# Design review: a minibinder for an ABC transporter substrate-binding protein

The target is an ABC transporter substrate-binding protein, or possibly one domain of it.

Target sequence: MGAPADPLILSQRSRIVRFAVEHRIPAMYEFREFVSDGGLLSYGPNLMEMFRRSAGYVDKILKGAKPADLPVEQASKFELVVNLKTAKALGLTIPPSILVRADQLIE

Starting binder sequence: QSIREDIQRILELAADGDREALRAKFEEILEKYAEEYPEIVAEGRLLYEEHKNSPPEIIAPHASNVAQRALEAERAAQ

Predicted structure:
């Protein structure tokens, strides 16, 4: 896991941040990406899923769909993400109740 | 008390659902590192003010982020 960051992933972060600002999504959605970059914890919407939905709408418009005909969607789920690799590196013990509640564990 | 112990305490308080103790711990961390890591703490204070009344699941990641950044800066300086 020592490979450098994928340039596409870095580019996607800029788009995720701009999308969130434009749609007034709570600032904490960015914490999922923080955990993916080695952060310990995040709680917020699944920004990659929201980004994929937005890209899917662009694809439909390019194929002829009218923007007015696309569904309006909001972030519908907040996720708790725990980075177990980071926890191990820091010598931390994640309480079991947090592990049970986590929607994603990064190993 | 080490930064690692601070993070461990944040995790325990979050597991207990003790919002008031989490807020107090977050404030303690911000005060503890204000002189040595002023930029990290300045950012952490903004997050504290925004989220101090949020559920523990929101407070804990912000508090642990500040402590984790302080720990990483400490290790890099050694």
């Amino acid at each position: 896991m020592g490979a450098p960051a994928d340039p596409l992933i870095l580019s996607q972060r800029s788009r995720i941040v701009r999308f969130a600002v434009e749609h007034r999504i709570p600032a904490m959605y960015e914490f999922r990406e923080f955990v993916s970059d080695g952060g310990l914890l995040s709680y917020g919407p699944n920004l990659m899923e929201m980004f994929r939905r937005s890209a899917g709408y662009v694809d439909k418009i390019l194929k002829g769909a009218k923007p007015a005909d696309l569904p309006v969607e909001q972030a519908s789920k907040f996720e708790l993400v725990v980075n177990l690799k980071t926890a191990k590196a820091l010598g931390l013990t994640i309480p079991p109740s947090i592990l049970v509640r986590a929607d994603q564990l990064i190993e | 008390q080490s930064i690692r112990e601070d993070i461990q305490r944040i995790l325990e308080l979050a597991a207990d659902g003790d919002r008031e103790a989490l807020r107090a711990k977050f404030e303690e961390i911000l005060e503890k590192y204000a002189e040595e890591y002023p930029e990290i703490v300045a950012e952490g204070r903004l997050l504290y003010e925004e989220h101090k009344n949020s559920p523990p699941e929101i407070i804990a990641p912000h508090a642990s982020n500040v402590a984790q950044r302080a720990l990483e800066a400490e290790r890099a300086a050694q």

All structures and effects described here are a model's predictions, not measurements.

## Helix 1 and the near end of helix 4

The first variant is A15K, with the starting design as the reference. The binder's Ala15, in helix 1, rests against target Pro95 and Ile98. Predicted affinity falls sharply. The model finds no reliable placement for the binder, so new contacts cannot be read. A long, charged lysine probably fits poorly where a methyl group meets two nonpolar side chains.

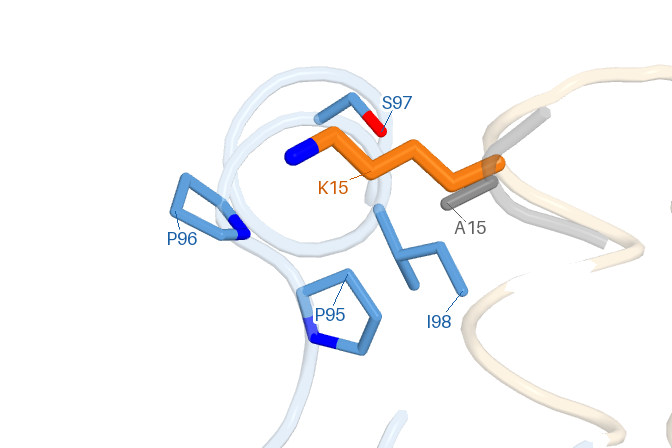
A15K beside target Pro95, Ser97 and Ile98, with the old side chain gray, the new one orange and target residues blue. In every panel, a dashed line is a polar contact in that particular model; the description keeps to bonds found in a majority of the models.

E57W+N65P alters helix 4, where Glu57 lies against target Tyr43 and forms a salt bridge with target Arg101, while Asn65 has no consistent partner. The calculation strongly disfavors the pair, and the binding position becomes uncertain. Tryptophan cannot keep the salt bridge, and proline tends to disrupt a helix, so either could be responsible.

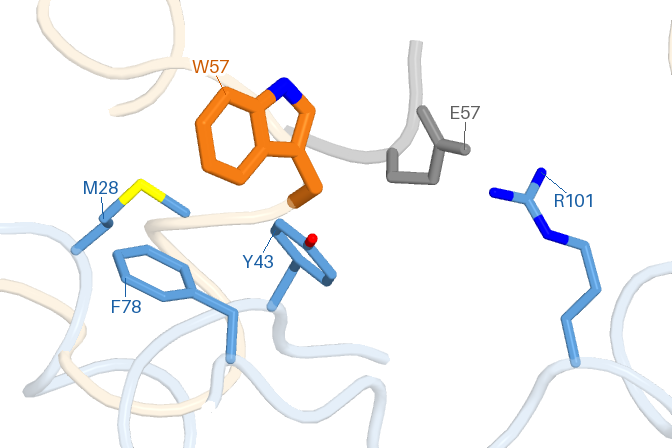
E57W with target Met28, Tyr43, Phe78 and Arg101.

Q8N shortens a helix 1 side chain by one methylene. The original Gln8 touches target Thr93 and hydrogen-bonds to its backbone. The result is a predicted loss, with no dependable model of the complex. Since the amide group is retained, reach is the likely issue: asparagine may be too short to make the same bond.

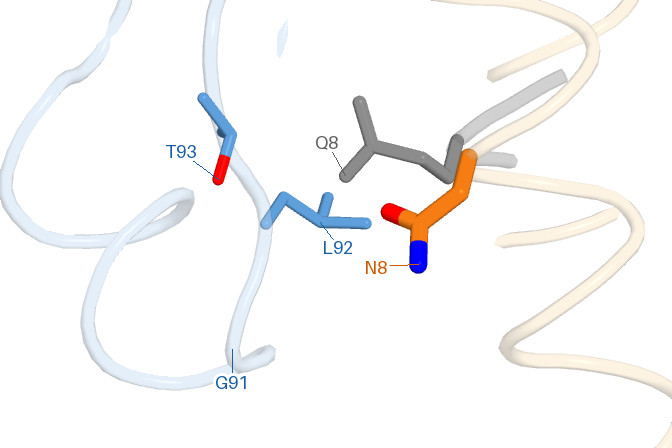
Q8N next to target Gly91, Leu92 and Thr93.

Q8Y+A15R replaces both Gln8, the partner of target Thr93, and Ala15, which sits on target Pro95 and Ile98. The modelled interaction gets weaker, and its geometry is unresolved. Tyrosine lacks the glutamine amide, and arginine brings bulk and charge to a nonpolar spot. Both explanations agree with the earlier single mutations, but their shares cannot be separated.

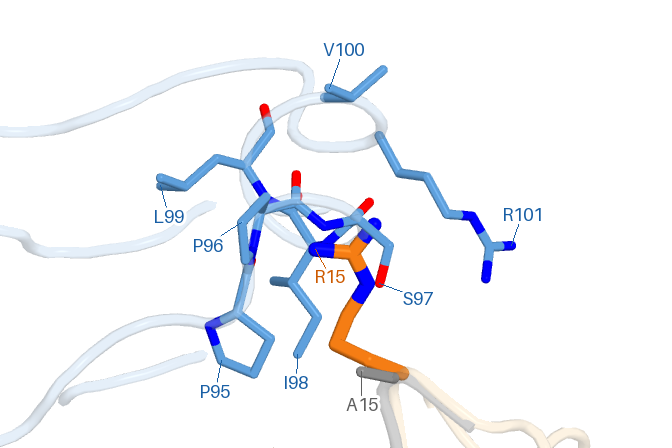
A15R along the target stretch from Pro95 to Arg101.

R4H+I7E changes the start of helix 1. Arg4 hydrogen-bonds to the backbone of target Leu90 and touches Gly91, and Ile7 leans on target Leu92. This variant brings a large predicted loss and no settled binding mode. Histidine may not reach the backbone as arginine does, and glutamate puts a charge against a leucine; either or both could matter.

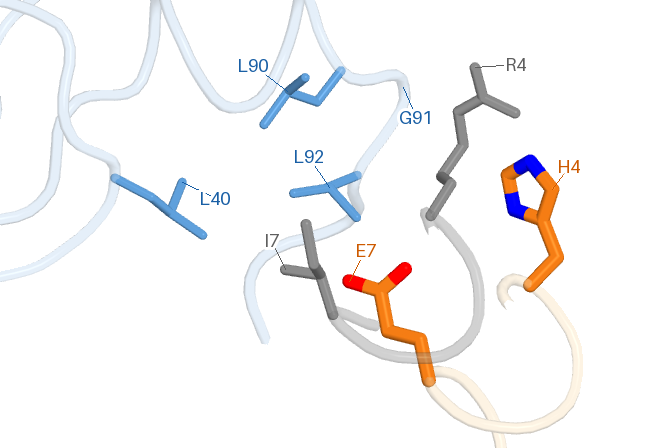
R4H+I7E near target Leu40, Leu90, Gly91 and Leu92.

## The middle of the two contact helices

I7K+P61V makes one mutation in each contact helix. Ile7 meets target Leu92, and Pro61, in helix 4, meets target Leu41 and Ser42. Predicted affinity drops steeply, leaving no trustworthy pose. A charge at position 7 is again a plausible cause, although this pair cannot show what the valine does alone.

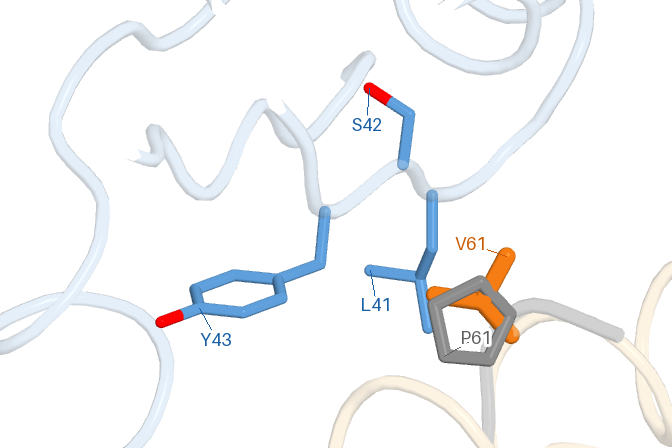
P61V with target Leu41, Ser42 and Tyr43.

In L11Y+Q68H, the first mutation replaces Leu11, which nestles among target Leu40, Leu41, Leu92, Ile94, Pro95 and Ile98. The second replaces Gln68, which touches target Leu90 and hydrogen-bonds to the backbone of Gly38 and Leu40. The modelled interaction gets much weaker, and the binder has no clear placement. Tyrosine may crowd the hydrophobic patch, or histidine may fail to reproduce the hydrogen bonds.

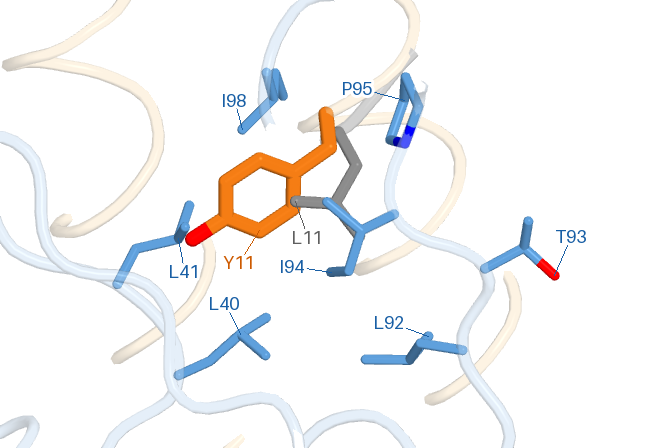
L11Y among target Leu40, Leu41, Leu92, Ile94, Pro95 and Ile98.

I58G+S64L removes one side chain from helix 4 and enlarges another. Ile58 lies across target Met28 and Tyr43, whereas Ser64 only grazes target Leu40 and Leu41. The pair is heavily disfavored by the calculation, which yields no reliable contacts. Glycine gives up nonpolar packing and makes a helix less stable, and leucine may need more room than serine leaves.

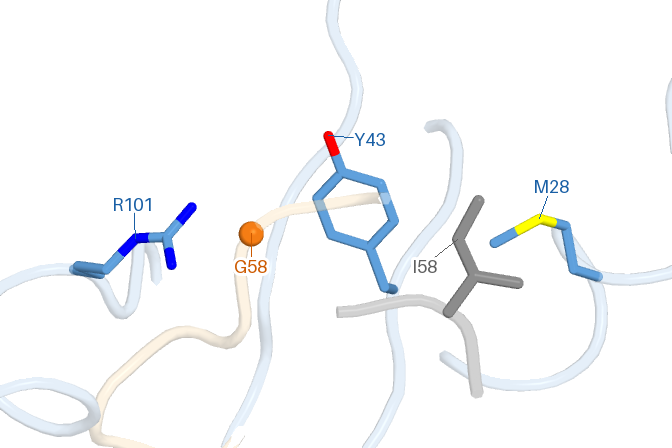
I58G near target Met28, Tyr43 and Arg101.

## The polar side chains and their neighbors

Q68M changes only Gln68, with its hydrogen bonds to the backbone of target Gly38 and Leu40 and its contact with Leu90. A large predicted loss follows, and the model cannot place the binder with confidence. Methionine has a similar length but no amide, which suggests that hydrogen bonding matters here more than filling space. That reading also fits the earlier histidine variant.

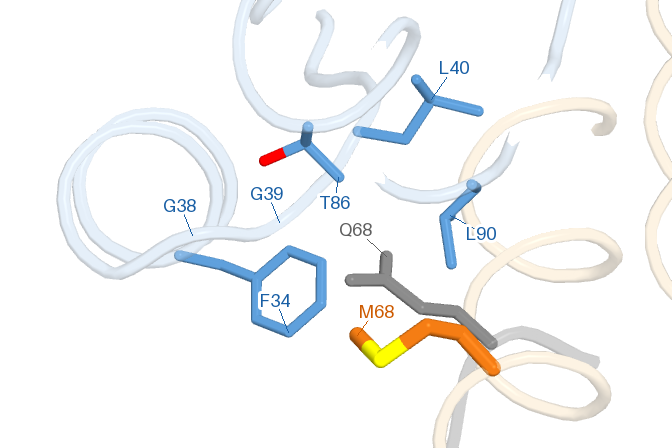
Q68M with target Phe34, Gly38, Leu40 and Leu90.

E57I puts a branched hydrocarbon in place of Glu57, the neighbor of target Tyr43 and salt-bridge partner of target Arg101. Predicted affinity falls a long way, and no firm pose remains. Isoleucine, like the tryptophan tried before, offers nonpolar surface but no negative charge, so the missing salt bridge is the likeliest explanation.

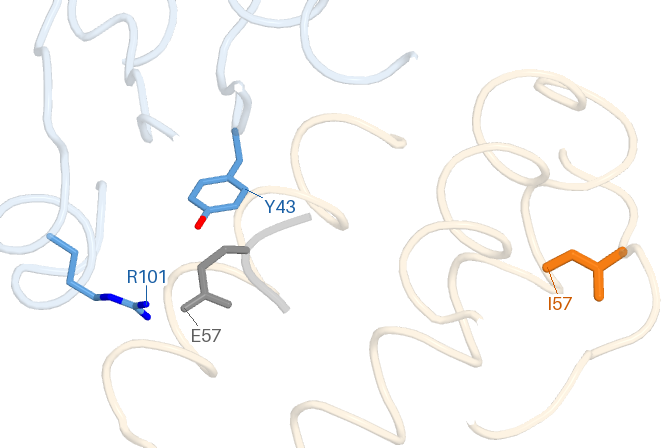
E57I beside target Tyr43 and Arg101.

I58M+N65Q substitutes two helix 4 residues: Ile58, which contacts target Met28 and Tyr43, and Asn65, which has no lasting contact. The calculation favors this variant, and it becomes the reference. Met58 keeps Tyr43 and reaches Phe78 in place of Met28, while Gln65 meets target Phe34. Elsewhere, the backbone of binder Ala14 gains a hydrogen bond to target Arg101, and binder Arg4 loses its bond to Leu90. Longer, flexible side chains may reach the aromatic rings more easily, but neither mutation can be credited alone.

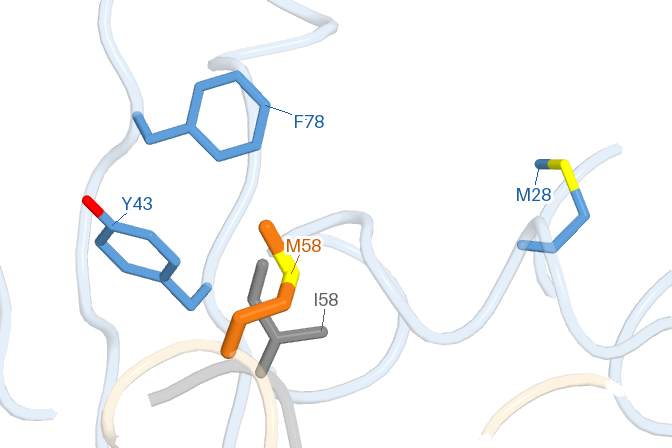
I58M with target Met28, Tyr43 and Phe78.

## The edges of the interface

R4Q is made on the reference carrying I58M+N65Q, where Arg4 touches target Gly91 and now hydrogen-bonds to its backbone. The modelled interaction weakens greatly, with no well-defined binding mode. Glutamine can donate hydrogen bonds, but like histidine it is shorter than arginine and lacks the guanidinium group. Reach or charge may therefore be what this position needs.

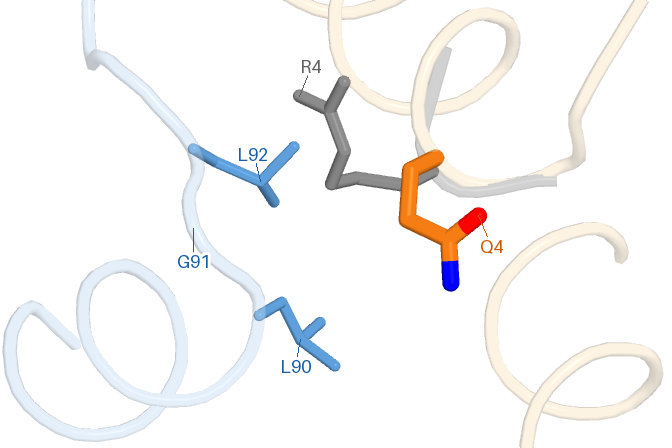
R4Q next to target Leu90, Gly91 and Leu92.

L46R lies in binder helix 3, where Leu46 makes no regular contact with the target. It produces a large predicted loss and an uncertain complex. The contacts do not explain this result, though the leucine may help hold the binder's own helices together.

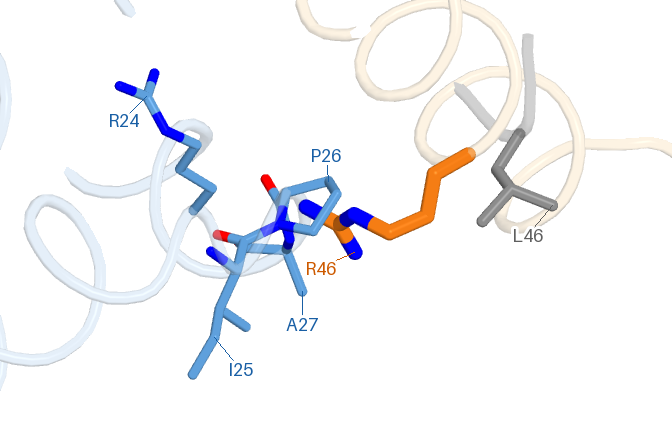
L46R with target Arg24, Ile25, Pro26 and Ala27.

A15H returns to the binder alanine that sits on target Pro95 and Ile98. The calculation strongly disfavors it and gives no dependable placement. Lysine, arginine and histidine are all much larger and more polar than alanine, so this site probably needs a small side chain that lets helix 1 approach closely.

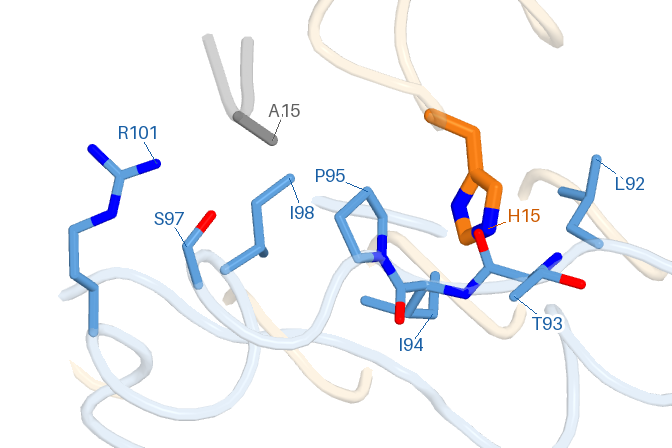
A15H near target Pro95, Ser97, Ile98 and Arg101.

## The center of the interface

P61V is now made by itself, replacing the helix 4 proline that contacts target Leu41 and Ser42. Predicted affinity rises sharply, and the variant becomes the reference, keeping I58M+N65Q. The binder shifts on the target, and Val61 settles against target Met28 and Tyr29. Binder Ile3 and Ile7 gain contacts with Pro26, and Arg4 with Leu92, while binder Leu11 leaves Leu40, Leu41 and Leu92.

Valine restores a backbone NH to the helix and offers a branched nonpolar surface, which may support the new arrangement. The earlier loss with I7K+P61V could then reflect the lysine, although that variant also lacked I58M+N65Q.

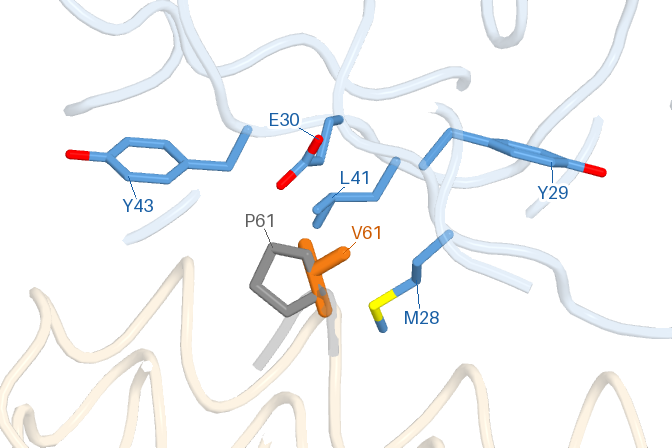
P61V with target Met28, Tyr29, Glu30, Leu41 and Tyr43.

L11K changes the helix 1 leucine that, in the shifted pose, lies against target Met28 and Pro95. The outcome is a large predicted loss, without a reliable structure for the complex. Lysine would probably bury a charge between nonpolar residues. Together with the earlier tyrosine variant, this suggests a preference for a medium-sized aliphatic side chain.

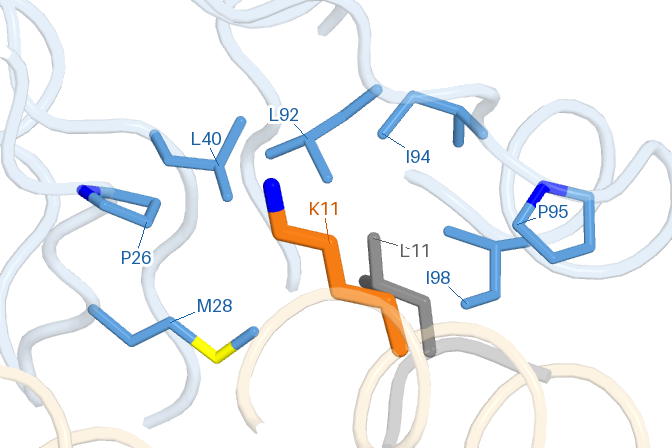
L11K among target Pro26, Met28, Leu92, Pro95 and Ile98.

## The resulting design and what the target wants

The best design carries I58M+P61V+N65Q. The calculation favors it strongly over the start and models its interface with confidence.

Final binder sequence: QSIREDIQRILELAADGDREALRAKFEEILEKYAEEYPEIVAEGRLLYEEHKNSPPEMIAVHASQVAQRALEAERAAQ

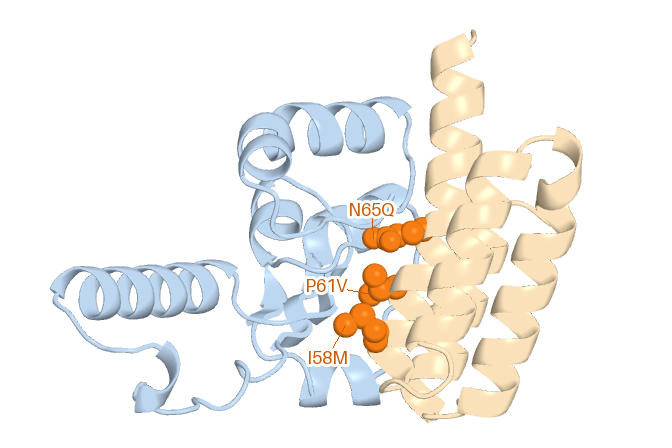
The final complex, with the target pale blue, the binder pale orange and side chains that differ from the start as orange spheres.

The predictions favor two helices presenting a largely nonpolar face, with a few well-placed polar groups. On binder helix 1, that means Ile7 against target Pro26 and Leu92, Leu11 against Met28 and Pro95, and the small Ala15 against Pro95 and Ile98. Binder Gln8 supplies an amide long enough to reach the Thr93 backbone, and the backbone at binder positions 14 and 15 hydrogen-bonds to target Arg101 and Ser97, respectively. Arginine is preferred at position 4, although its final contact is packing on Leu92.

On binder helix 4, the predictions favor a negative charge at 57 for target Arg101, a flexible nonpolar residue at 58 for Tyr43 and Phe78, and valine over proline at 61 for Met28 and Tyr29. Binder Gln65 and Gln68 both hydrogen-bond to the target's Met28 backbone. Binder Leu71, Glu72 and Arg75 extend the interface over target Phe19, His23 and Ile25, but remain untested.

The calculations argue against large polar residues at binder position 15, charge at 11, arginine at 46, and giving up the carboxylate at 57 or the glutamines at 8 and 68. Charge at 7 and glycine at 58 also look unfavorable, though they appear only in paired mutations. Most of these preferences come from before the pose shifted, so they are less certain for the final arrangement.